# A minibinder against the ribonuclease VapC

The target is the bacterial ribonuclease VapC.

Target sequence: MKAVLVDSDILIEVFRARDRAILVRWGKLSQSDTMVLCSPVNVAELWGGVLSHEQSSLNDLFAAMTCIPIDAEVGRRAGAYLKQYSKSHNVKLGDALIAATASIHNVELWTRNRRHYPMKDVAFY

Starting binder sequence: GKGDFEIALDILLEIGEGNEEPSEELFEEFVKRLKKEAPKLYNLLKTREKKFEAFLRYFELKKYGEPEKFIIYLAKVKKEEQ

Co-folded model of the target and the binder:
Amino acid sequence: MKAVLVDSDILIEVFRARDRAILVRWGKLSQSDTMVLCSPVNVAELWGGVLSHEQSSLNDLFAAMTCIPIDAEVGRRAGAYLKQYSKSHNVKLGDALIAATASIHNVELWTRNRRHYPMKDVAFY
Amino acid sequence: GKGDFEIALDILLEIGEGNEEPSEELFEEFVKRLKKEAPKLYNLLKTREKKFEAFLRYFELKKYGEPEKFIIYLAKVKKEEQ
Repeated sequence: MKAVLVDSDILIEVFRARDRAILVRWGKLSQSDTMVLCSPVNVAELWGGVLSHEQSSLNDLFAAMTCIPIDAEVGRRAGAYLKQYSKSHNVKLGDALIAATASIHNVELWTRNRRHYPMKDVAFY
Repeated sequence: GKGDFEIALDILLEIGEGNEEPSEELFEEFVKRLKKEAPKLYNLLKTREKKFEAFLRYFELKKYGEPEKFIIYLAKVKKEEQ
């Protein structure tokens, strides 16, 4: 089964619906047999910025997706990434957790900022 | 080629232009065009009631100046129907 993990920078553009090409591409992915995945990191980042009148649409966005929980195995992998890349590439905890999720679950990561993800075992969509 | 979600959005953008309120006439045009141009989505919205819910949702989004978020709504509906 194909799956794609969608990073917050993409989800923000989908949610704002200002970039038609990104919105349509996400819509086509959602129409397919591909699972559209997100992380609790993505959920937190988008909900942290939501306005009262936007809540219904944000609920719809995440209801259209499958959220992969973060467990200790993902946390341990993220820790290894931080040890390796935090100083050299300014990798933050959120980036490390998302990368670890993609790596452990063997799914491609859809992001506009590949430079945030120097990890050699992360494949991009 | 356009996917059914984009086709449905484009249909509603066209029939909703200049029309700020939903009406039975606009709904019937939506259903007719959806059946012809986006048959998979027509069948996904299994009942007339579900088609009407989608139609009303579009006009709600349009009222808030966010009509293109209709694609997000359709993605949610598809996941719920699986």

All structures and binding changes described here are computed predictions, not measurements.

## The surface around target Leu23, Gln31 and Thr66

The first variant is G3H+K79Y. Binder Gly3, in the N-terminal loop, grazes target Lys28 and Gln31, while Lys79 on binder helix 5 lies along target Ala64, Met65 and Thr66 and hydrogen-bonds to Thr66. Our model suggests that the pair hinders recognition of the target relative to the starting design. His3 rests against Lys28 and hydrogen-bonds to Gln31, but binder Gly1 loses its backbone bond to Lys28. Tyr79 keeps the Thr66 bond and gives up Met65. These losses may outweigh the gains, though neither replacement can be singled out.

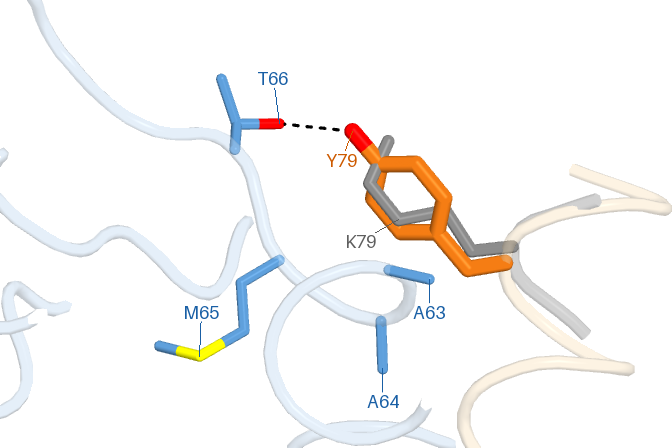
K79Y, with the old side chain in gray, the new one in orange, and target Ala63, Ala64, Met65 and Thr66 in blue. These views use one predicted model apiece and draw its polar contacts as dashes; a bond that most other predictions lack is treated as absent in the text.

I71H replaces a helix 5 isoleucine that sits against target Leu23. Computed against the starting design, still the current lead, it is negative for binding. His71 also reaches Leu23, and contacts appear elsewhere, but binder Gly1 and Phe5 lose contacts with target Gly27, Lys28 and Gln31. A polar imidazole is probably a poorer partner for leucine than an aliphatic side chain is.

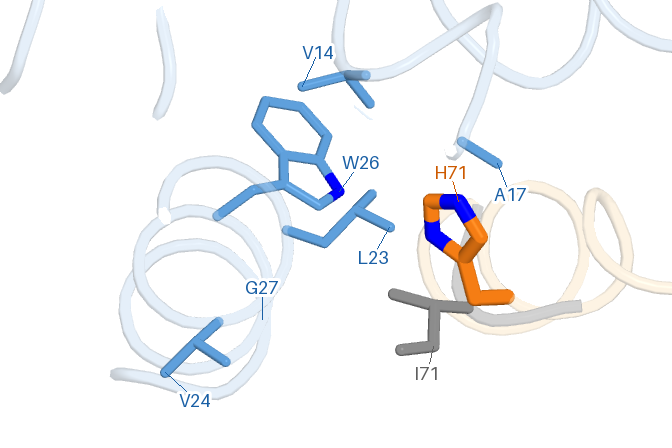
I71H among target Val14, Leu23, Val24 and Trp26.

K78F changes a lysine late in binder helix 5 that leans on target Gln31. Against the current lead, predicted binding is stronger. Phe78 covers target Ser30 as well as Gln31, plausibly because a flat ring lies on that helix more steadily than a flexible, charged chain. Binder Phe5 loses its backbone bond to Gln31, but binder Arg57, Tyr64 and Ile72 pick up target Ser57, His53 and Phe15, respectively. K78F is carried forward as the current lead.

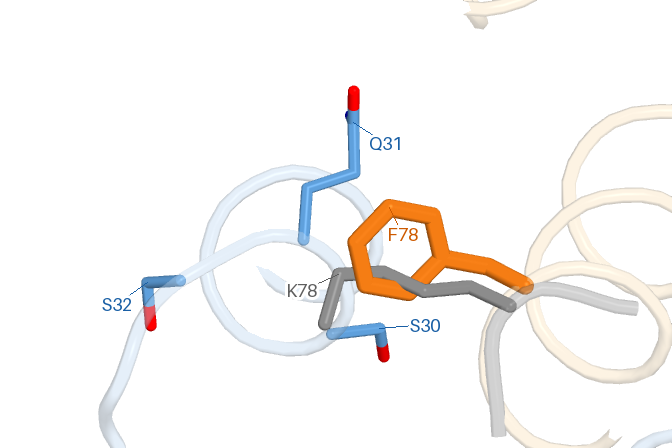
K78F beside target Ser30, Gln31 and Ser32.

D4Y+Y73F alters marginal positions: binder Asp4 brushes target Gln31, and binder Tyr73 brushes target Asp60. The computed change in binding is essentially none. Tyr4 hydrogen-bonds to Gln31 through the backbone, which needs no particular side chain, and Phe73 stays at the fringe of Asp60. Neither the carboxylate nor the hydroxyl seems to matter much, and the pair is not kept.

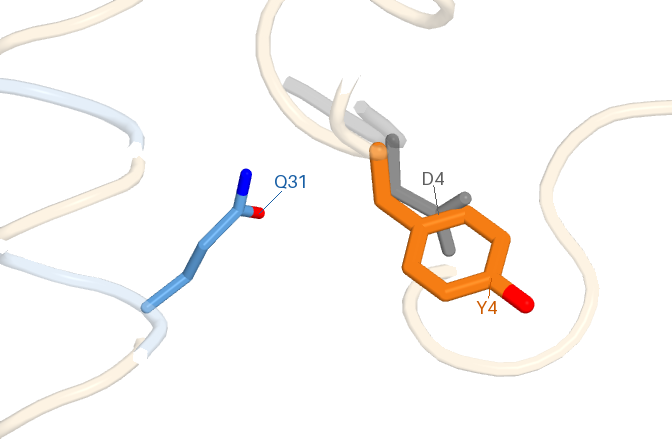
D4Y next to target Gln31.

## Around target Ser57 and Phe15

L61Q replaces a leucine on binder helix 4 that only just reaches target Ser57. For this variant, modelled association with the target is disfavored relative to the current lead. Gln61 hydrogen-bonds to Ser57, while binder Arg57 loses its own bond to that serine. The glutamine appears to take over a partner that was already satisfied, adding a polar group to desolvate for no net gain.

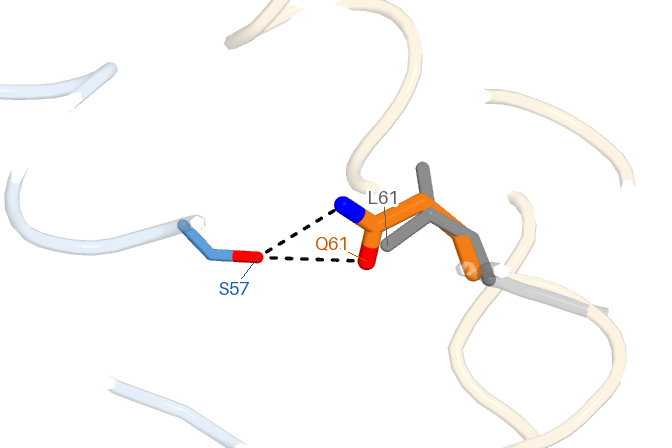
L61Q next to target Ser57.

In K69Y+F78L, the outgoing binder Lys69 hydrogen-bonds to the backbone of target Phe15, and Phe78 lies over target Ser30 and Gln31. From what the model says, the pair likely diminishes binding greatly. Tyr69 keeps the backbone bond and spreads over target Phe15, Arg16, Ala17 and Ser57. However, Leu78 finds no lasting contact, and the salt bridge from binder Glu68 to target Arg20 disappears. Losing the ring at 78 or the charge at 69 could each contribute, and the tyrosine's broader footprint does not rescue the variant.

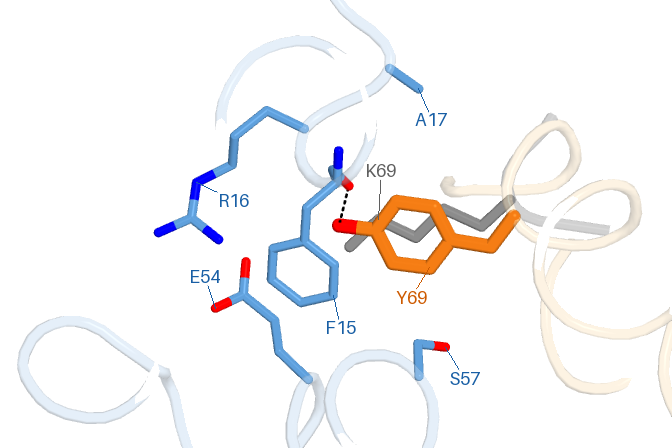
K69Y with target Phe15, Arg16, Ala17, Glu54 and Ser57.

## The acidic cluster facing target Arg20

D10T replaces an aspartate on binder helix 1 that forms a salt bridge with target Arg20. Our model suggests that this hinders recognition compared with the current lead. Thr10 hardly reaches the arginine, and binder Ile72 slips off target Trp26. The simplest reading is that a neutral hydroxyl cannot stand in for a carboxylate opposite a guanidinium group.

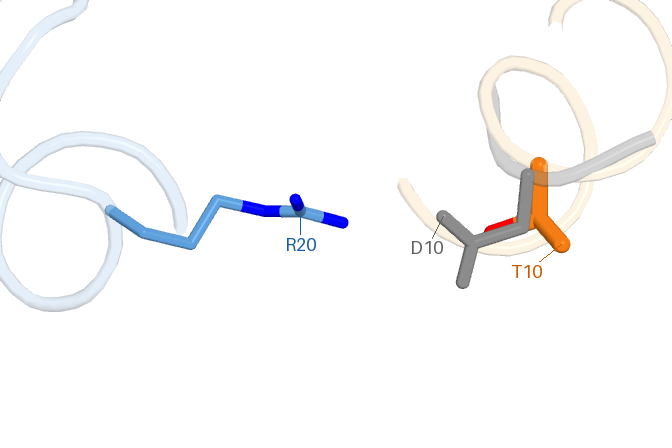
D10T facing target Arg20.

D10Y+A75V changes the same aspartate along with binder Ala75, whose methyl group meets target Trp26. Computed against the current lead, the outcome is strongly negative for binding. Tyr10 makes no persistent contact, and binder Glu6 also loses its bridge to Arg20. Val75 touches Trp26 and target Ser30, while binder Lys79 shifts from target Met65 toward Ser30 and binder Lys76 leaves target Ala63. Lost charge pairing and a helix nudged by the bulkier valine are both plausible causes.

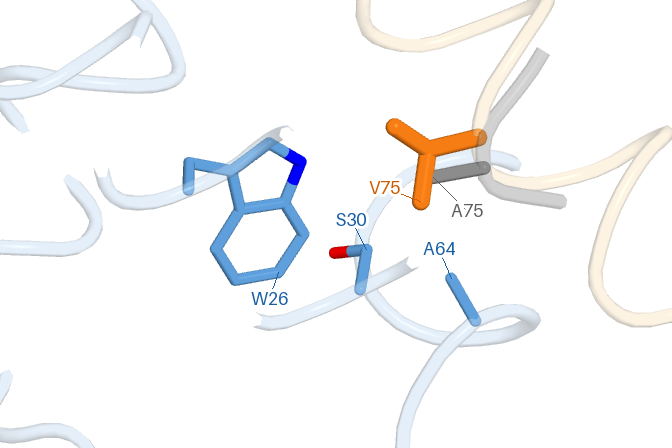
A75V among target Trp26, Ser30 and Ala64.

E6D shortens binder Glu6, which pairs with target Arg20 and rests on target Val24. Relative to the current lead, predicted binding is weaker. Asp6 keeps the salt bridge but no longer reaches Val24; binder Glu68 also loses Arg20, and binder Ile72 loses target Trp26. Since the charge is unchanged, the extra methylene probably matters, both for packing and for spacing the acids around the arginine.

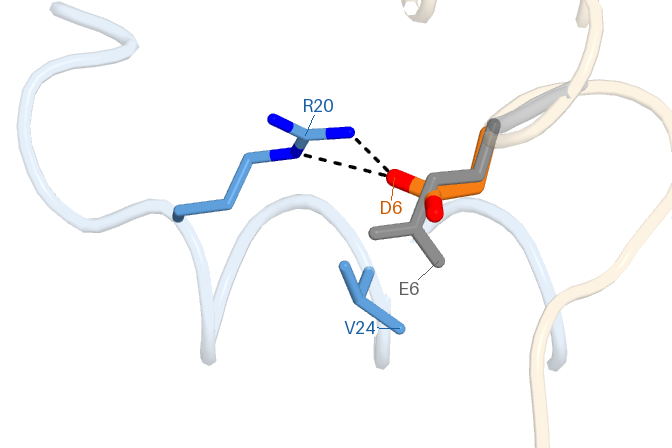
E6D with target Arg20 and Val24.

D10N+R57T neutralizes binder Asp10, a partner of target Arg20, and binder Arg57, which hydrogen-bonds to target Ser56 and Ser57 and pairs with target Asp60. The predicted change from the current lead is a decrease in binding. Asn10 holds Arg20 by a hydrogen bond alone, Thr57 falls out of contact, and binder Tyr64 and Ile72 release target His53 and Trp26. Each replacement removes a salt bridge, so either could account for the decline.

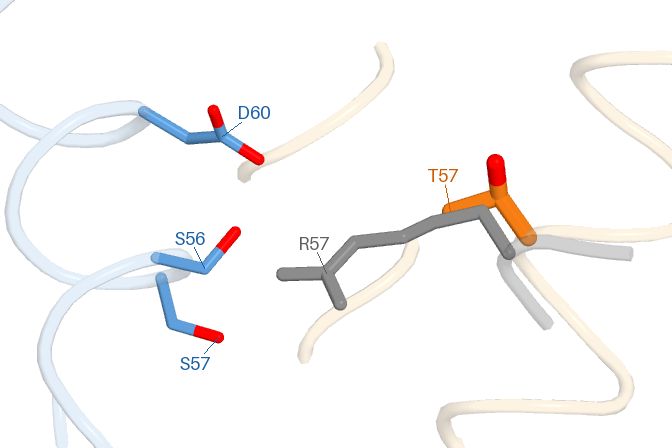
R57T opposite target Ser56, Ser57 and Asp60.

E68D+F78I shortens binder Glu68, another partner of target Arg20, and replaces the binder ring lying on target Ser30 and Gln31. For the binder carrying both, modelled association is heavily disfavored relative to the current lead. Asp68 only skims target Ala17, Arg20 and Leu23 here, and Ile78 has no stable contact. Binder Arg57 and Tyr64 also lose target Ser57 and His53. Isoleucine, like leucine, fails to reproduce the ring's contacts, which casts suspicion on position 78 without isolating it.

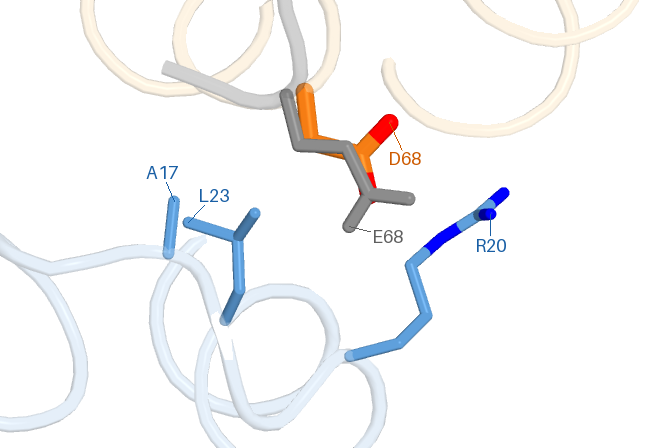
E68D near target Ala17, Arg20 and Leu23.

## The patch from target Phe15 to Asp60

F5P+K69M replaces binder Phe5, which lies against target Gln31, and binder Lys69, the hydrogen-bond donor to the backbone of target Phe15. By the model's account, binding likely falls far below that of the current lead. Pro5 still touches Gln31, and Met69 contacts target Phe15 and Arg16 but cannot donate the bond. Proline may also disturb the start of binder helix 1, although the contacts do not show this.

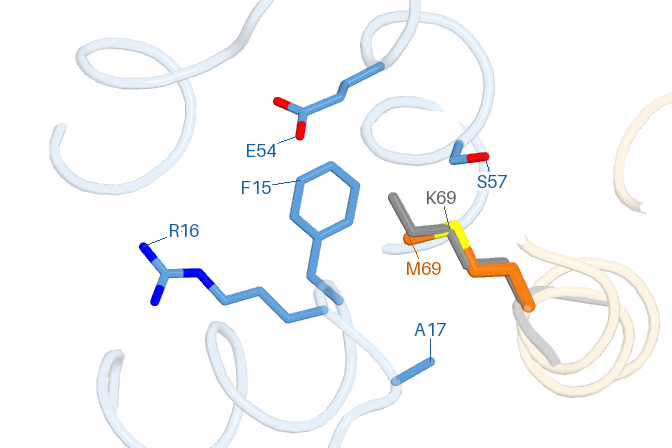
K69M with target Phe15, Arg16, Ala17, Glu54 and Ser57.

F5I+R57K again changes binder Phe5 at target Gln31, together with binder Arg57, which spans target Ser56, Ser57 and Asp60. Against the current lead, computed binding is weaker. Ile5 keeps Gln31 and adds a backbone bond to it, but Lys57 makes only glancing contact. Binder Glu6 trades target Arg20 for Gln31, and binder Ile72 and Ala75 leave target Trp26. Lysine seems unable to reproduce the bonding of the broad guanidinium group, though the rearranged helix 1 contacts may cost something too.

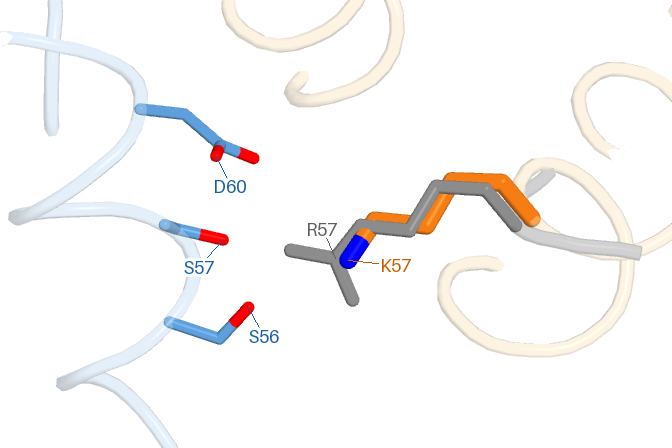
R57K opposite target Ser56, Ser57 and Asp60.

Y73E replaces binder Tyr73, at the very edge of target Asp60. The modelled change from the current lead is a large decrease in binding. Glu73 puts its negative charge close to Asp60, and binder Ile72 loses target Trp26. Phenylalanine was tolerated here in an earlier pair, so repulsion is a likelier cause than the missing hydroxyl. A position that contributes little contact can still do considerable harm.

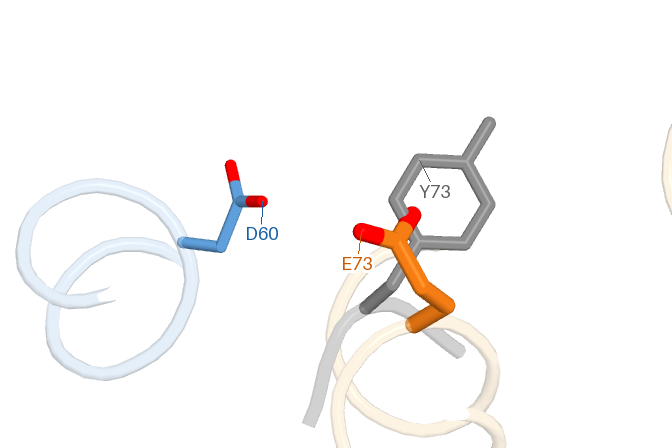
Y73E beside target Asp60.

I72W enlarges binder Ile72, which nestles among target Val14, Phe15, Leu23, Trp26, Asp60 and Leu61. Our model suggests that this severely hinders recognition compared with the current lead. The variant cannot be placed reliably on the target, so there are no new contacts to interpret. Most likely the indole is too big for this largely hydrophobic pocket and keeps helix 5 from seating.

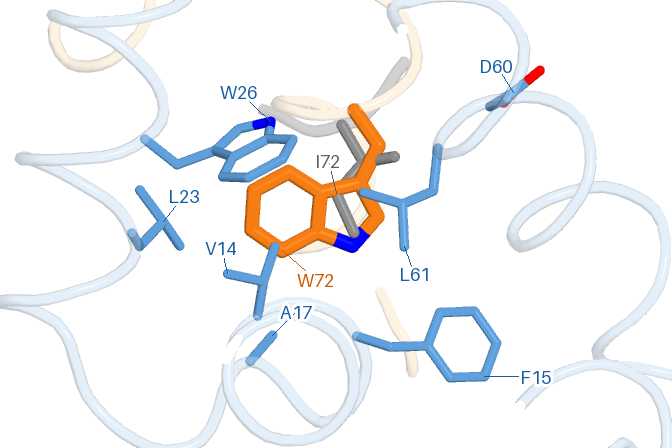
I72W amid target Val14, Phe15, Leu23, Trp26, Asp60 and Leu61.

## The polar borders of the site

E66H replaces a binder loop glutamate that sits close to the like charge of target Glu54. Computed against the current lead, it is negative for binding. His66 merely brushes target His53, while binder Arg57, Tyr64 and Ile72 lose target Ser57, His53 and Trp26, respectively. Any relief from repulsion seems to be outweighed, perhaps because the glutamate helps to position the loop and its neighbors.

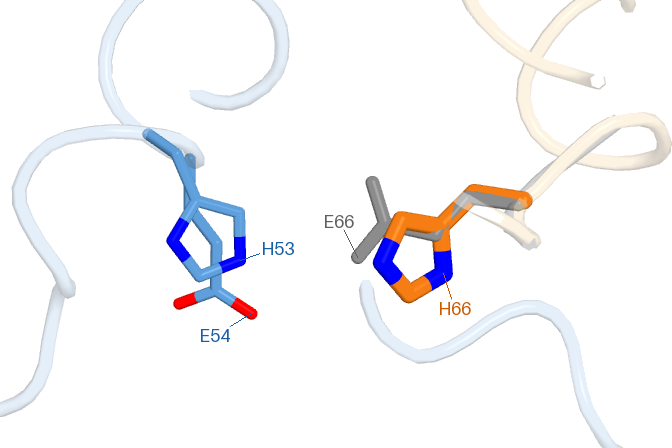
E66H near target His53 and Glu54.

G3D+E68D gives a side chain to binder Gly3, which grazes target Lys28, and shortens binder Glu68, salt-bridged to target Arg20. For this variant, predicted association is favored over the current lead. Asp3 lies against Lys28 and hydrogen-bonds to target Gln31, and Asp68 keeps the Arg20 bridge this time. An acid beside a lysine is a plausible gain, but the credit belongs to the pair. The result suggests that the earlier E68D+F78I decline owed much to F78I or to that combination. Binder Ile72 and Ala75 both lose target Trp26, so that contact appears dispensable. Both replacements join K78F in the current lead.

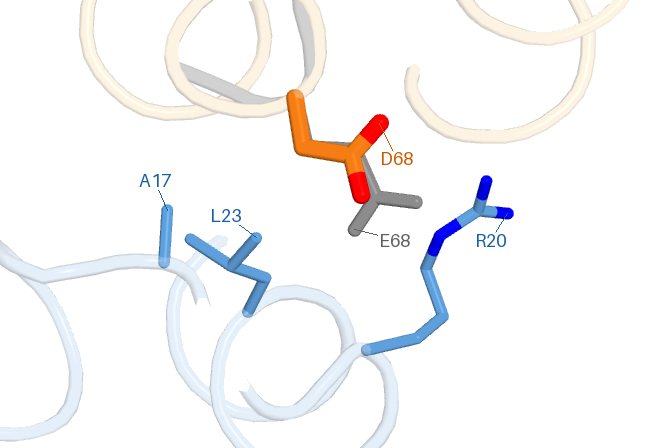
E68D with target Ala17, Arg20 and Leu23.

R57F replaces only binder Arg57, with its hydrogen bonds to target Ser56 and Ser57 and its salt bridge to target Asp60. From what the model says, it likely diminishes binding relative to the current lead. Phe57 scarcely engages those residues, and binder Ile72 loses target Leu23. A phenyl ring offers hydroxyls and a carboxylate neither donors nor charge, which probably explains the result and agrees with the contacts lost by threonine and lysine here.

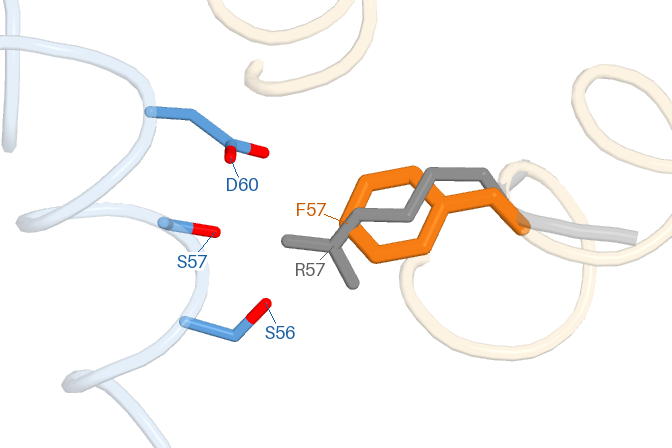
R57F opposite target Ser56, Ser57 and Asp60.

L61F+D68V changes binder Leu61, on the fringe of target Ser57, and binder Asp68, paired with target Arg20. Against the current lead, predicted binding is far weaker. The model finds no trustworthy arrangement of the complex, so contacts cannot explain the result. Valine cannot make the salt bridge and phenylalanine may crowd the surface near Ser57, but their shares are unknown.

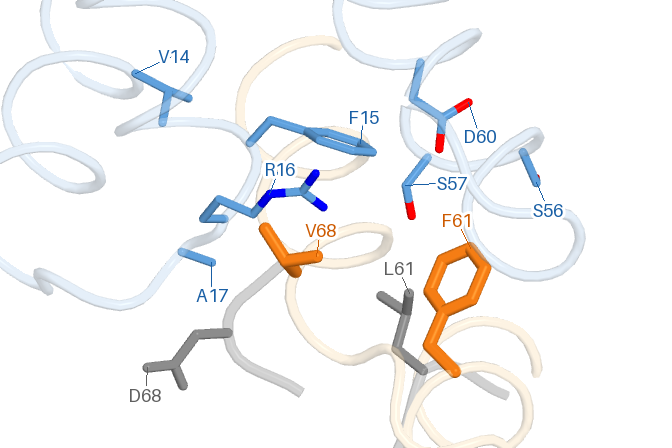
L61F+D68V laid onto the earlier design's pose, with target Val14, Phe15, Arg16, Ala17, Ser56, Ser57 and Asp60.

## The interface as a whole

The best design overall carries G3D+E68D+K78F. It is predicted to bind far better than the starting design, and its interface is modelled with confidence.

Final binder sequence: GKDDFEIALDILLEIGEGNEEPSEELFEEFVKRLKKEAPKLYNLLKTREKKFEAFLRYFELKKYGEPDKFIIYLAKVFKEEQ

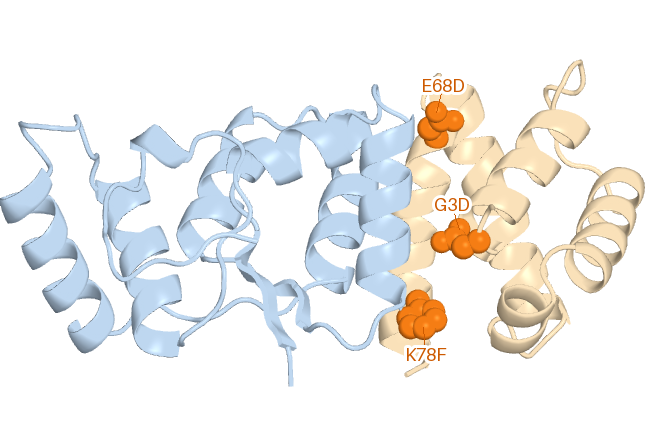
The final complex, with the target in pale blue, the binder in pale orange and the side chains that differ from the start as orange spheres.

The predictions favor a compact aliphatic center on binder helix 5, with Ile71 against target Leu23 and Ile72 in the pocket lined by target Val14, Phe15, Leu23 and Leu61. At the rim they favor phenylalanine at binder position 78, lying on target Gln31; this is the only gain traced to a single replacement. Nearby, binder Asp3 and Phe5 engage target Gly27, Lys28 and Gln31.

Around that center, they favor matched charges of suitable reach. Target Arg20 draws acids at binder positions 6, 10 and 68, with glutamate preferred at 6 and either acid able to bridge from 68. Target Asp60 pairs with binder Arg57 and Lys76, and the arginine also bonds to the neighboring target serines. Binder Lys69 serves the backbone of target Phe15 and the charge of target Glu54, while binder Lys79 reaches target Ala64 to Thr66, though none of these lysines is tested alone.

The predictions disfavor tryptophan at binder position 72, histidine at 71, an acid at 73, branched aliphatic residues at 78 (seen only in pairs), and neutral replacements for the partners of target Arg20 and Asp60. They also counsel judging each replacement by its effect on the neighbors: adding a hydrogen bond at binder position 61 and removing a like charge at 66 each cost existing contacts and lower the predicted binding.